Designing an antibody Fv against a cystatin domain-containing protein

The target is a cystatin domain-containing protein from placental mammals (Boreoeutheria), and the sequence shown may be a single domain of it. Its site spans helical surfaces and neighbouring strands.

Target sequence: MLWKVPLLMGLIVLGTHIWTIQKEFVDISKNLDYFMASVEYAVTQFNDDNTEENTYRLLEIGRAQKKTWTMIFLMDLDMGRTICKKHDENTDNCPMQEGPGEKKVHCTFHVDARPWFSQFTLLYSSCMQT

Starting antibody: VH: QVQLVQSGAEVKKPGASVKVSCKASGYISDLSNSNWVRQAPRQGLEWMGMIFVFAGDTRYAQKFKDRVTMTRDTSTSTVYMELSSLRSEDTAVYYCARSVVSHLKVYLGYWGQGTLVTVSS VL: DIVMTQTPLSLSVTPGQPASISCRSSESLLDDRGITYLYWYLHKPGQPPQLLIYLVSNRDSGVPDRFSGSGSGTDFTLKISRVEAEDVGVYYCMQMSEDPPTFGGGTKVEIK

Structure prediction before any mutation:
């Protein structure tokens, strides 16, 4: 009886390890359409939630990751404040503010995506000025 | 203000195809999926499918998946729904609808005026 | 597919009186995040459907406060506290919790 306990504990440990691996973020290509759609959503939500008058635009993507077996994306985004206002049309190519007015942020977002329902949920947001 | 303008009414014979267009005026996010909903006479609203405009992916209701094709032309802000092998029961008003996308507020908020398709011998 | 069953099929209401419309889903609409994607639309012939209520109980912008939604799980209700002439039409519930999205059969509201 007791000599079989190490085998059972080994199976339990393997089970929890597999479960943990399935929940971790793994690197993905930045060219995946649903990842980039989630990036667009995150930037839009940042601008909607931000009280500043000027929009920020994406400068660079750092980490690009996804939880296995989910549509939950992790992204590191560098964004810069532009000269455009939030209510201006077509702010995608707006120049950044430079010199004394320059402001950049580095953000980590987690986005849960259900793209065919147009349902995106911002699960986590952490930003710092850089 | 976003407006969706659909192509005009059509009369078709059984076995033909119809292609309905839906053009957006004003800005609408590419994250806003285009959905198609129809209403047959004396019946309720029926979801037919959608196209994810950002990527071009489509999802069709099982009832229509062998007969419907949805496409988009991002340069003209226009989406299309084509229904083939028409039957008399396909007589309906066909609506395009675009999602409003914001945090937790996703719903079909923009609707076209509807396109009557009549299938008769 | 989730079947959405509305009752009643039609409702004839004296102006100024309340109305209540029930919607029942064949499966729970609560997702694993605690969100319920249940919507109410008003459809008048010759016009596109108009959103009234999103996510069970939230009024869309410009919808009068005489409209209210409530419910959870499989049972949902739209209430109109005082029906006015402009409220005439067919009311639909819709779910987007599960693929495919599905509508209820509709409830026609008329003024007596």
């Amino acid at each position: 009886m007791l000599w079989k306990v190490p085998l059972l504990m080994g199976l339990i440990v393997l089970g929890t390890h597999i479960w943990t691996i399935q929940k971790e973020f793994v690197d993905i290509s930045k060219n995946l359409d649903y990842f980039m759609a989630s990036v667009e959503y995150a930037v839009t939500q940042f601008n909607d939630d931000n009280t500043e008058e000027n929009t920020y635009r994406l400068l660079e993507i750092g980490r690009a990751q996804k939880k296995t077996w989910t549509m939950i994306f992790l992204m590191d985004l560098d964004m810069g404040r532009t000269i455009c206002k939030k209510h201006d049309e077509n702010t995608d190519n707006c120049p950044m503010q430079e010199g004394p007015g320059e402001k950049k942020v580095h953000c980590t977002f987690h986005v849960d995506a259900r793209p065919w329902f147009s349902q995106f949920t911002l699960l986590y947001s952490s930003c710092m000025q850089t | 203000q976003v407006q969706l303008v659909q192509s005009g009414a059509e009369v078709k014979k059984p076995g033909a195809s119809v292609k309905v267009s839906c053009k957006a005026s004003g800005y609408i996010s590419d994250l806003s999926n285009s959905n198609w909903v129809r209403q047959a006479p004396r019946q309720g609203l029926e979801w037919m499918g959608m196209i994810f405009v950002f990527a071009g992916d489509t999802r069709y209701a099982q009832k229509f998946k062998d007969r419907v094709t949805m496409t988009r032309d991002t340069s003209t802000s226009t989406v299309y729904m084509e229904l083939s092998s028409l039957r008399s029961e396909d007589t309906a008003v066909y609506y395009c609808a675009r999602s409003v996308v914001s945090h937790l507020k996703v719903y079909l908020g923009y609707w076209g005026q509807g396109t009557l398709v009549t299938v008769s011998s | 597919d989730i079947v959405m069953t509305q009752t009643p099929l039609s409702l004839s209401v004296t102006p100024g009186q309340p109305a209540s419309i029930s919607c029942r889903s064949s499966e729970s609409l609560l997702d694993d995040r605690g969100i319920t994607y249940l919507y109410w639309y008003l459809h008048k012939p010759g016009q596109p459907p108009q959103l009234l209520i999103y996510l069970v109980s939230n009024r869309d912008s410009g919808v009068p406060d005489r409209f209210s939604g409530s419910g959870s799980g499989t049972d949902f209700t739209l209430k109109i506290s005082r029906v006015e002439a402009e409220d005439v039409g067919v009311y639909y519930c819709m779910q987007m919790s599960e693929d495919p999205p599905t509508f209820g059969g509709g409830t026609k509201v008329e003024i007596k």

The site comprises D33, Y34, M36, A37, E40, Y41, P115, W116 and F117 in helices, D112, R114, Q119, F120 and T121 in strands, and S118 in a loop. Target residues have no prefix, while H: and L: mark the antibody's heavy and light chains, each numbered sequentially. Every variant is made from, and compared with, the best design so far, called the template. All structures and outcomes come from computed assessments of the interface, with nothing measured experimentally.

1. Q: H:N33 hydrogen-bonds to S118 and to the backbone of P115 and W116. What follows from N to T at position H:33?
A: The modelled interface improves, and this variant becomes the template. H:T33 keeps only its backbone bond to S118, and both it and H:F52 now rest against W116, while H:L31 loses a bond to S118. Packing around the tryptophan may outweigh the lost polar contacts.

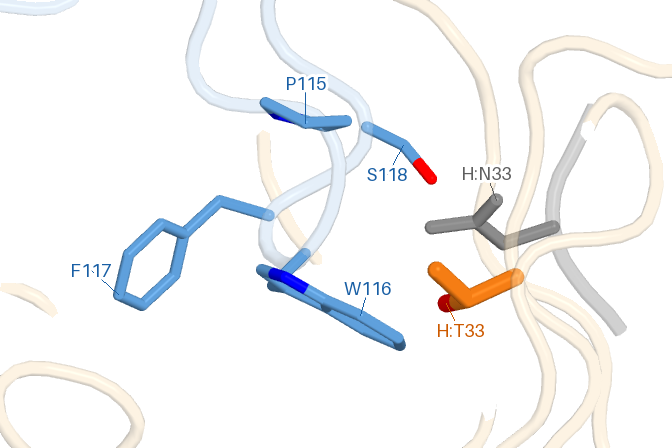
N to T at position H:33, with the old side chain gray, the new one orange, and target residues P115, W116, F117 and S118 blue. The close-ups each come from a single predicted structure, whose polar contacts are dashed; the text counts only contacts that most of the models share.

2. Q: This variant combines D to E at position H:57, L to T at H:104, R to Y at L:33 and M to V at L:96. H:D57 bonds to Y34 and touches W116, H:L104 has no stable contact, L:R33 forms a salt bridge with D112 beside R114, and L:M96 touches F117. How does it fare?
A: It is a far poorer predicted binder, so the template stays. It cannot be placed reliably on the target, and no single edit can be blamed from this result.

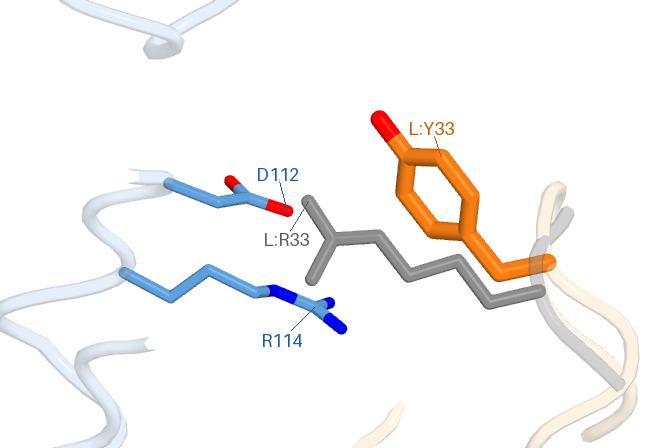
R to Y at position L:33 near D112 and R114, overlaid on the template's pose.

3. Q: L:R33 pairs with D112 but lies against the similarly charged R114. What does R to Y at position L:33 do alone?
A: It is predicted to impair binding severely and is dropped. No dependable pose emerges, suggesting that this template relies on the salt bridge despite the nearby repulsion.

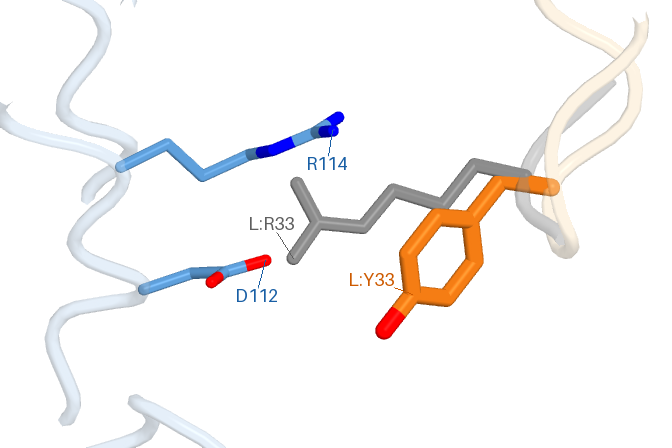
R to Y at position L:33, superimposed on the template's pose beside D112 and R114.

4. Q: H:K105, in CDR-H3, has no lasting contact with the target. What about K to D at position H:105?
A: The modelled interface deteriorates sharply, and lysine stays. The antibody's placement becomes uncertain, which direct contacts do not explain. Reversing the charge might disturb the loop.

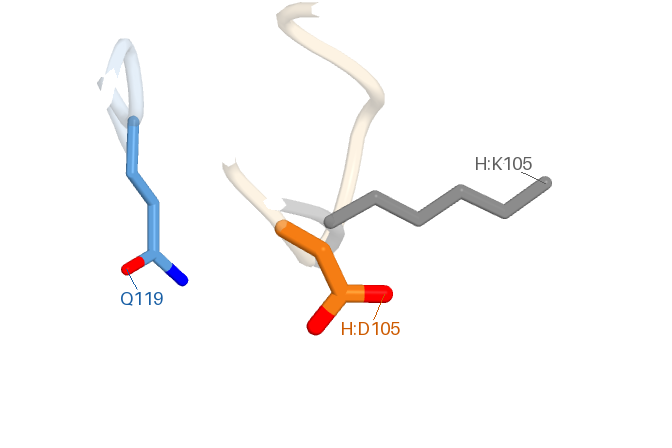
K to D at position H:105 near Q119, overlaid on the template's pose.

5. Q: L:M96, in CDR-L3, lies against F117. What comes of M to Y at position L:96?
A: The variant is far inferior by the score and is set aside. It has no reliable pose, perhaps because this template accommodates a flexible methionine more easily than a rigid ring.

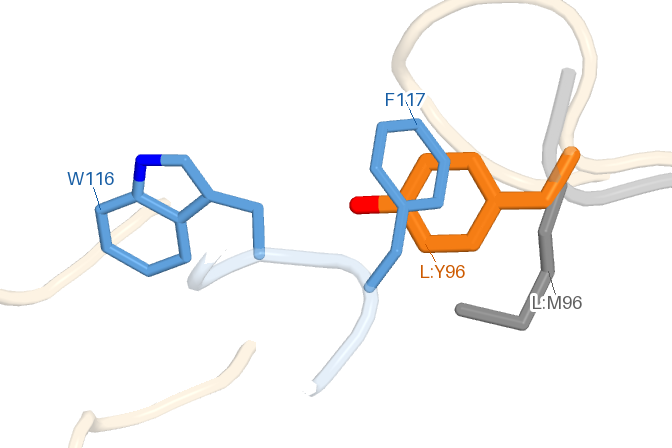
M to Y at position L:96 near W116 and F117, overlaid on the template's pose.

6. Q: H:M50, in CDR-H2, touches W116. What is the effect of M to L at position H:50?
A: The edit is expected to reduce affinity greatly and is not kept. No convincing complex is predicted. Leucine is also hydrophobic, but its branched shape may fit poorly beside the tryptophan.

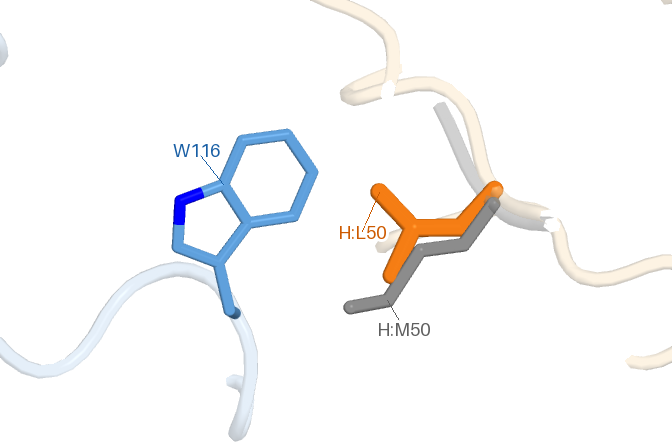
M to L at position H:50 near W116, overlaid on the template's pose.

7. Q: The edits are D to S at position H:30, F to N at H:52, H to R at H:103 and L to E at H:104. H:D30 sits near the like-charged E40, and H:F52 touches Y34, A37, P115 and W116. The backbone of H:H103 bonds to Q119, while H:L104 lacks a steady partner. What happens?
A: The modelled interface deteriorates greatly, leaving the template unchanged. The pose is unresolved. Losing the aromatic packing of H:F52 is a plausible cause, though that edit is not isolated.

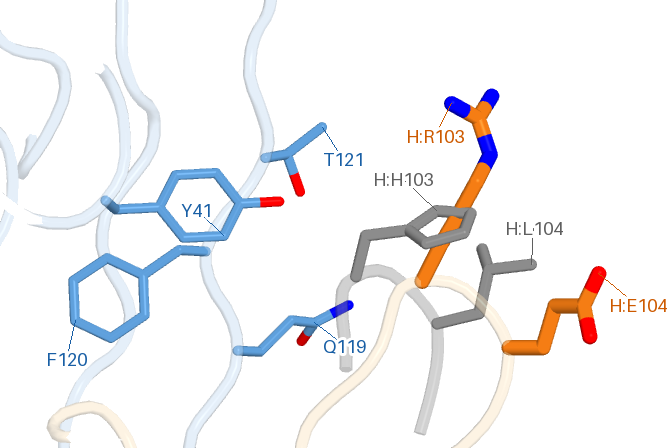
H to R at position H:103 and L to E at H:104 near Y41, Q119, F120 and T121, overlaid on the template's pose.

8. Q: This variant joins D to S at position H:30, V to L at H:53, R to Y at L:33 and D to L at L:60. H:D30 lies near E40, L:R33 pairs with D112 beside R114, and the other two have no stable contacts. How does it compare?
A: It is a better predicted binder, and all four edits carry forward. H:S30 hydrogen-bonds to E40, and L:Y33 bonds to D112 while lying against D112 and R114. H:A55 gains contact with D33, and H:T33 loses contact with W116. Relief of like-charge repulsion may help, but no edit can take sole credit. Given variant 3, the tyrosine's effect appears to depend on its companions.

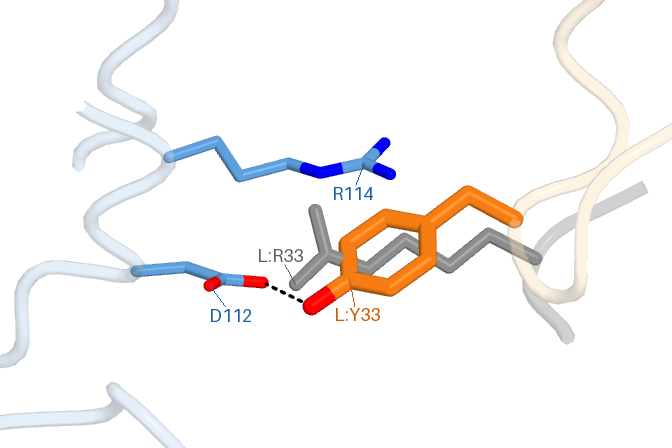
R to Y at position L:33, beside D112 and R114.

9. Q: L:P100, in CDR-L3, makes no consistent target contact. What does P to S at position L:100 bring?
A: It is predicted to improve binding and joins the template. Serine has no steady contact either, but H:T33 regains W116, and H:V106 and L:E98 now meet F117. Removing proline's constraint may let the surrounding loops settle closer.

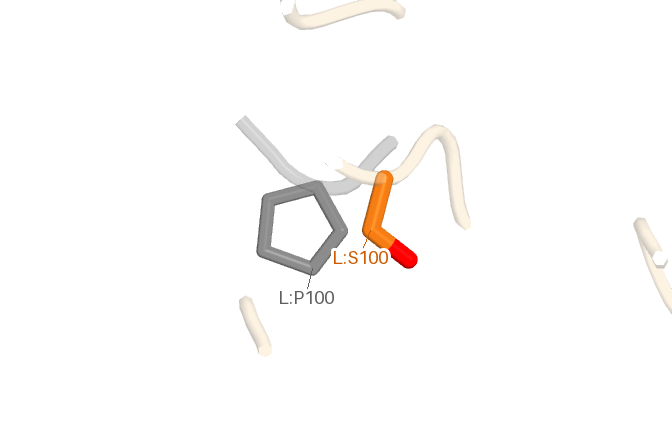
P to S at position L:100, with no target residue near enough to draw.

10. Q: L:M96 still touches F117. What does M to Y at position L:96 do in this template?
A: Predicted binding is about the same, and methionine stays. Tyrosine contacts W116 and F117 and bonds to the W116 backbone. However, H:V106 loses F117, and H:L31 loses the backbone bond to S118 that the template has regained. Gains and losses may cancel, and the contrast with variant 5 suggests that tolerance for the ring depends on context.

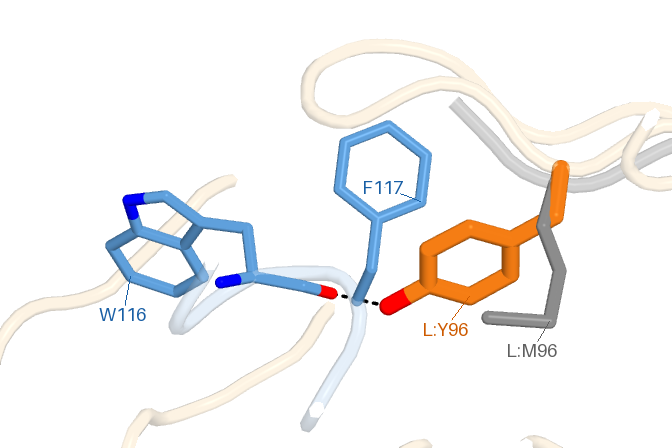
M to Y at position L:96, beside W116 and F117.

11. Q: H:L31 nestles among A37, E40, Y41 and F120, with its backbone bonded to S118. What follows from L to Y at position H:31?
A: A much poorer predicted binder results, so leucine remains. The variant finds no trustworthy pose, probably because tyrosine is too bulky for this space between helix and strand.

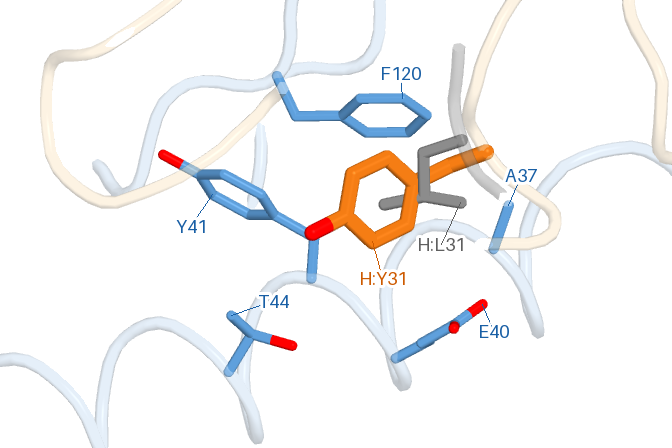
L to Y at position H:31, among A37, E40, Y41, T44 and F120.

12. Q: H:L104, in CDR-H3, has no regular target partner. What about L to T at position H:104 alone?
A: The variant is about level by the score and is not adopted. Threonine also makes no stable contact, so this side chain probably contributes little to the interface.

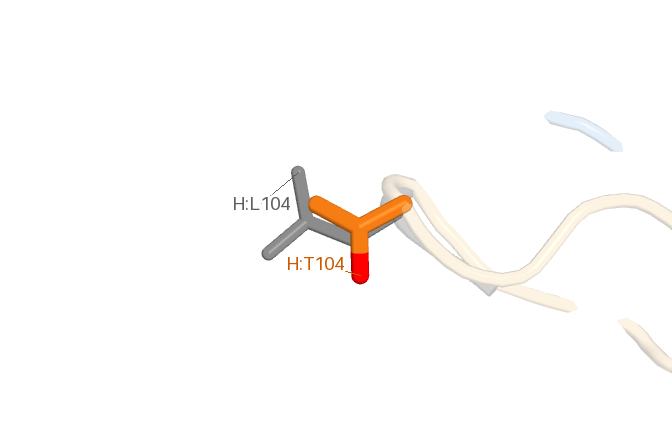
L to T at position H:104, with no target residue near enough to draw.

13. Q: L:D32, in CDR-L1, has no persistent target contact. How does D to S at position L:32 fare?
A: Expected affinity is essentially unchanged, and the template stands. Serine finds no partner, and H:L31 loses its bond to S118. The charge at L:32 seems dispensable here.

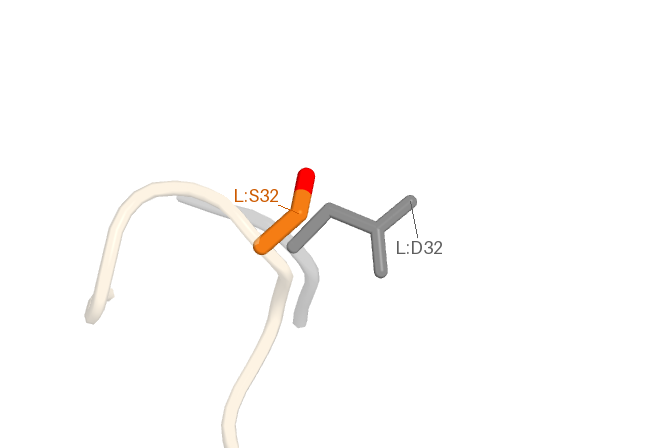
D to S at position L:32, with no target residue near enough to draw.

14. Q: The edits are S to D at position H:32, T to L at H:33, R to K at H:59 and Y to V at L:33. H:S32 grazes S118, H:T33 bonds to it through the backbone, H:T33 and H:R59 touch W116, and L:Y33 engages D112 and R114. What is the result?
A: The combination is predicted to impair binding heavily and is discarded. No reliable placement emerges. Crowding near W116 and S118 is possible, but the edits' effects cannot be separated.

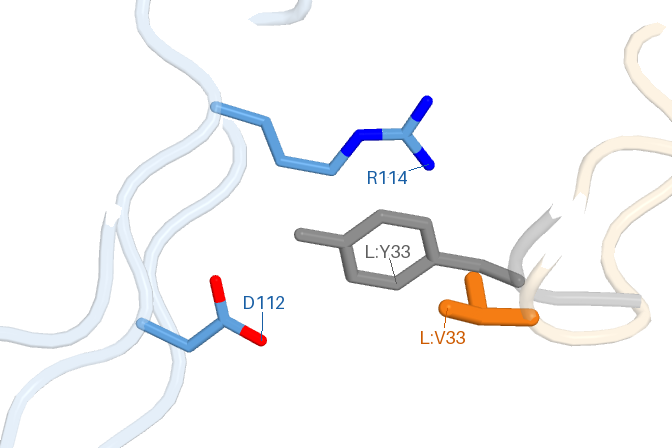
Y to V at position L:33 near D112 and R114, overlaid on the template's pose.

15. Q: L:Y33 bonds to D112 and lies against D112 and R114. What does Y to K at position L:33 do?
A: The modelled interface holds roughly steady, and tyrosine is retained. Lysine forms a salt bridge with D112 but sits against the positive R114, which gains a salt bridge with L:D32 and loses its packing with L:Y37. These changes may offset one another.

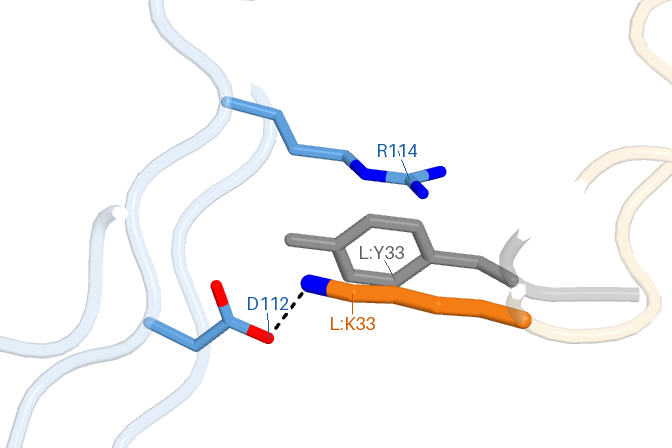
Y to K at position L:33, beside D112 and R114.

16. Q: With L:Y33 still engaging D112 and R114, what comes of Y to S at position L:33?
A: The variant is a comparable predicted binder, so the template stays. Serine hydrogen-bonds to R114, while the D112 contact and the packing of L:Y37 against R114 disappear. This template apparently needs neither a ring nor a positive charge here.

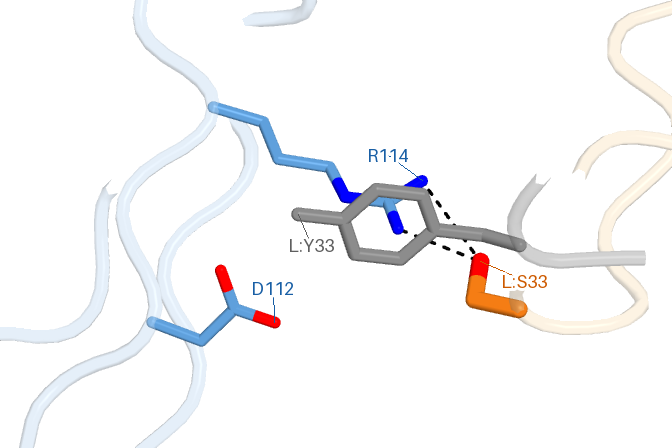
Y to S at position L:33, beside D112 and R114.

17. Q: This variant has F to W at position H:54, V to Y at both H:101 and H:106, and Y to Q at L:37. H:F54 covers D33, M36, A37 and E40, H:V101 touches F120, and H:V106 touches F117 and Q119. L:Y37 bonds to R114 and Q119 and rests against R114 and F117. How does it compare?
A: By the score it is far inferior, and it is not kept. Its pose is uncertain. The larger rings may overfill the interface while glutamine gives up aromatic packing, but neither explanation is tested separately.

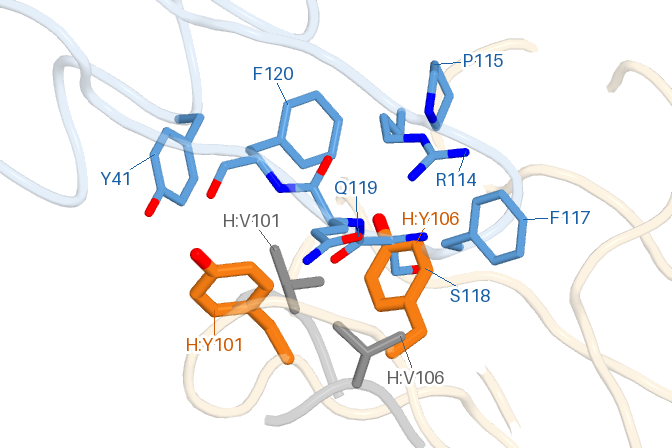
V to Y at positions H:101 and H:106 near Y41, F117, Q119 and F120, overlaid on the template's pose.

The best design is variant 9, a far better predicted binder than the starting antibody, with a confidently modelled interface. It differs from the start by carrying H:S30, H:T33, H:L53, L:Y33, L:L60 and L:S100.

Final antibody: VH: QVQLVQSGAEVKKPGASVKVSCKASGYISSLSTSNWVRQAPRQGLEWMGMIFLFAGDTRYAQKFKDRVTMTRDTSTSTVYMELSSLRSEDTAVYYCARSVVSHLKVYLGYWGQGTLVTVSS VL: DIVMTQTPLSLSVTPGQPASISCRSSESLLDDYGITYLYWYLHKPGQPPQLLIYLVSNRLSGVPDRFSGSGSGTDFTLKISRVEAEDVGVYYCMQMSEDSPTFGGGTKVEIK

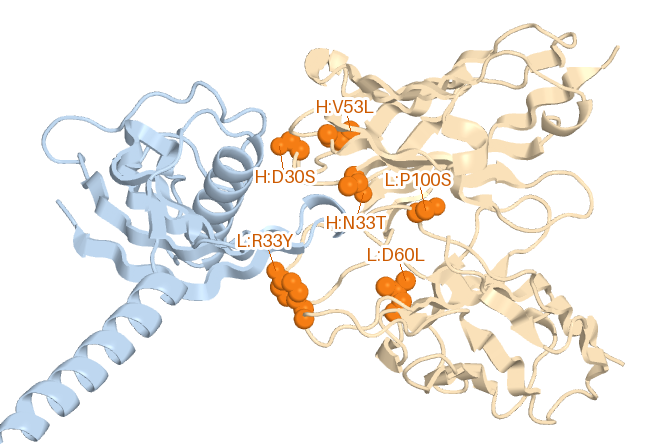
The final complex, with the target pale blue, the binder pale orange, and side chains that differ from the start as orange spheres.

Against this target, the predictions favor closely fitted hydrophobic packing. The helix from D33 to Y41 takes a leucine at H:31 and phenyl rings at H:52 and H:54. W116 is surrounded by the small H:T33, the flexible H:M50, and H:F52, H:D57 and H:R59. F117 meets H:V106, L:Y37, L:M96 and L:E98, while the compact H:V101 lies against F120.

Polar contacts complete the modelled interface. CDR-H3 hydrogen-bonds along S118 to F120, largely through its backbone, and L:D31 and L:Y37 hold R114. The best design places a neutral serine at H:30 beside E40, although that edit is never tested alone. Its L:33 position accepts tyrosine, lysine or serine, each able to make a polar contact with D112 or R114. Serine is favored over proline at L:100, apparently through an indirect effect.

The predictions argue against tyrosine at H:31, leucine at H:50 and aspartate at H:105, and against replacing several packing residues at once. They also favor retesting an edit when the template changes, since the tyrosines at L:33 and L:96 fare very differently in different surroundings.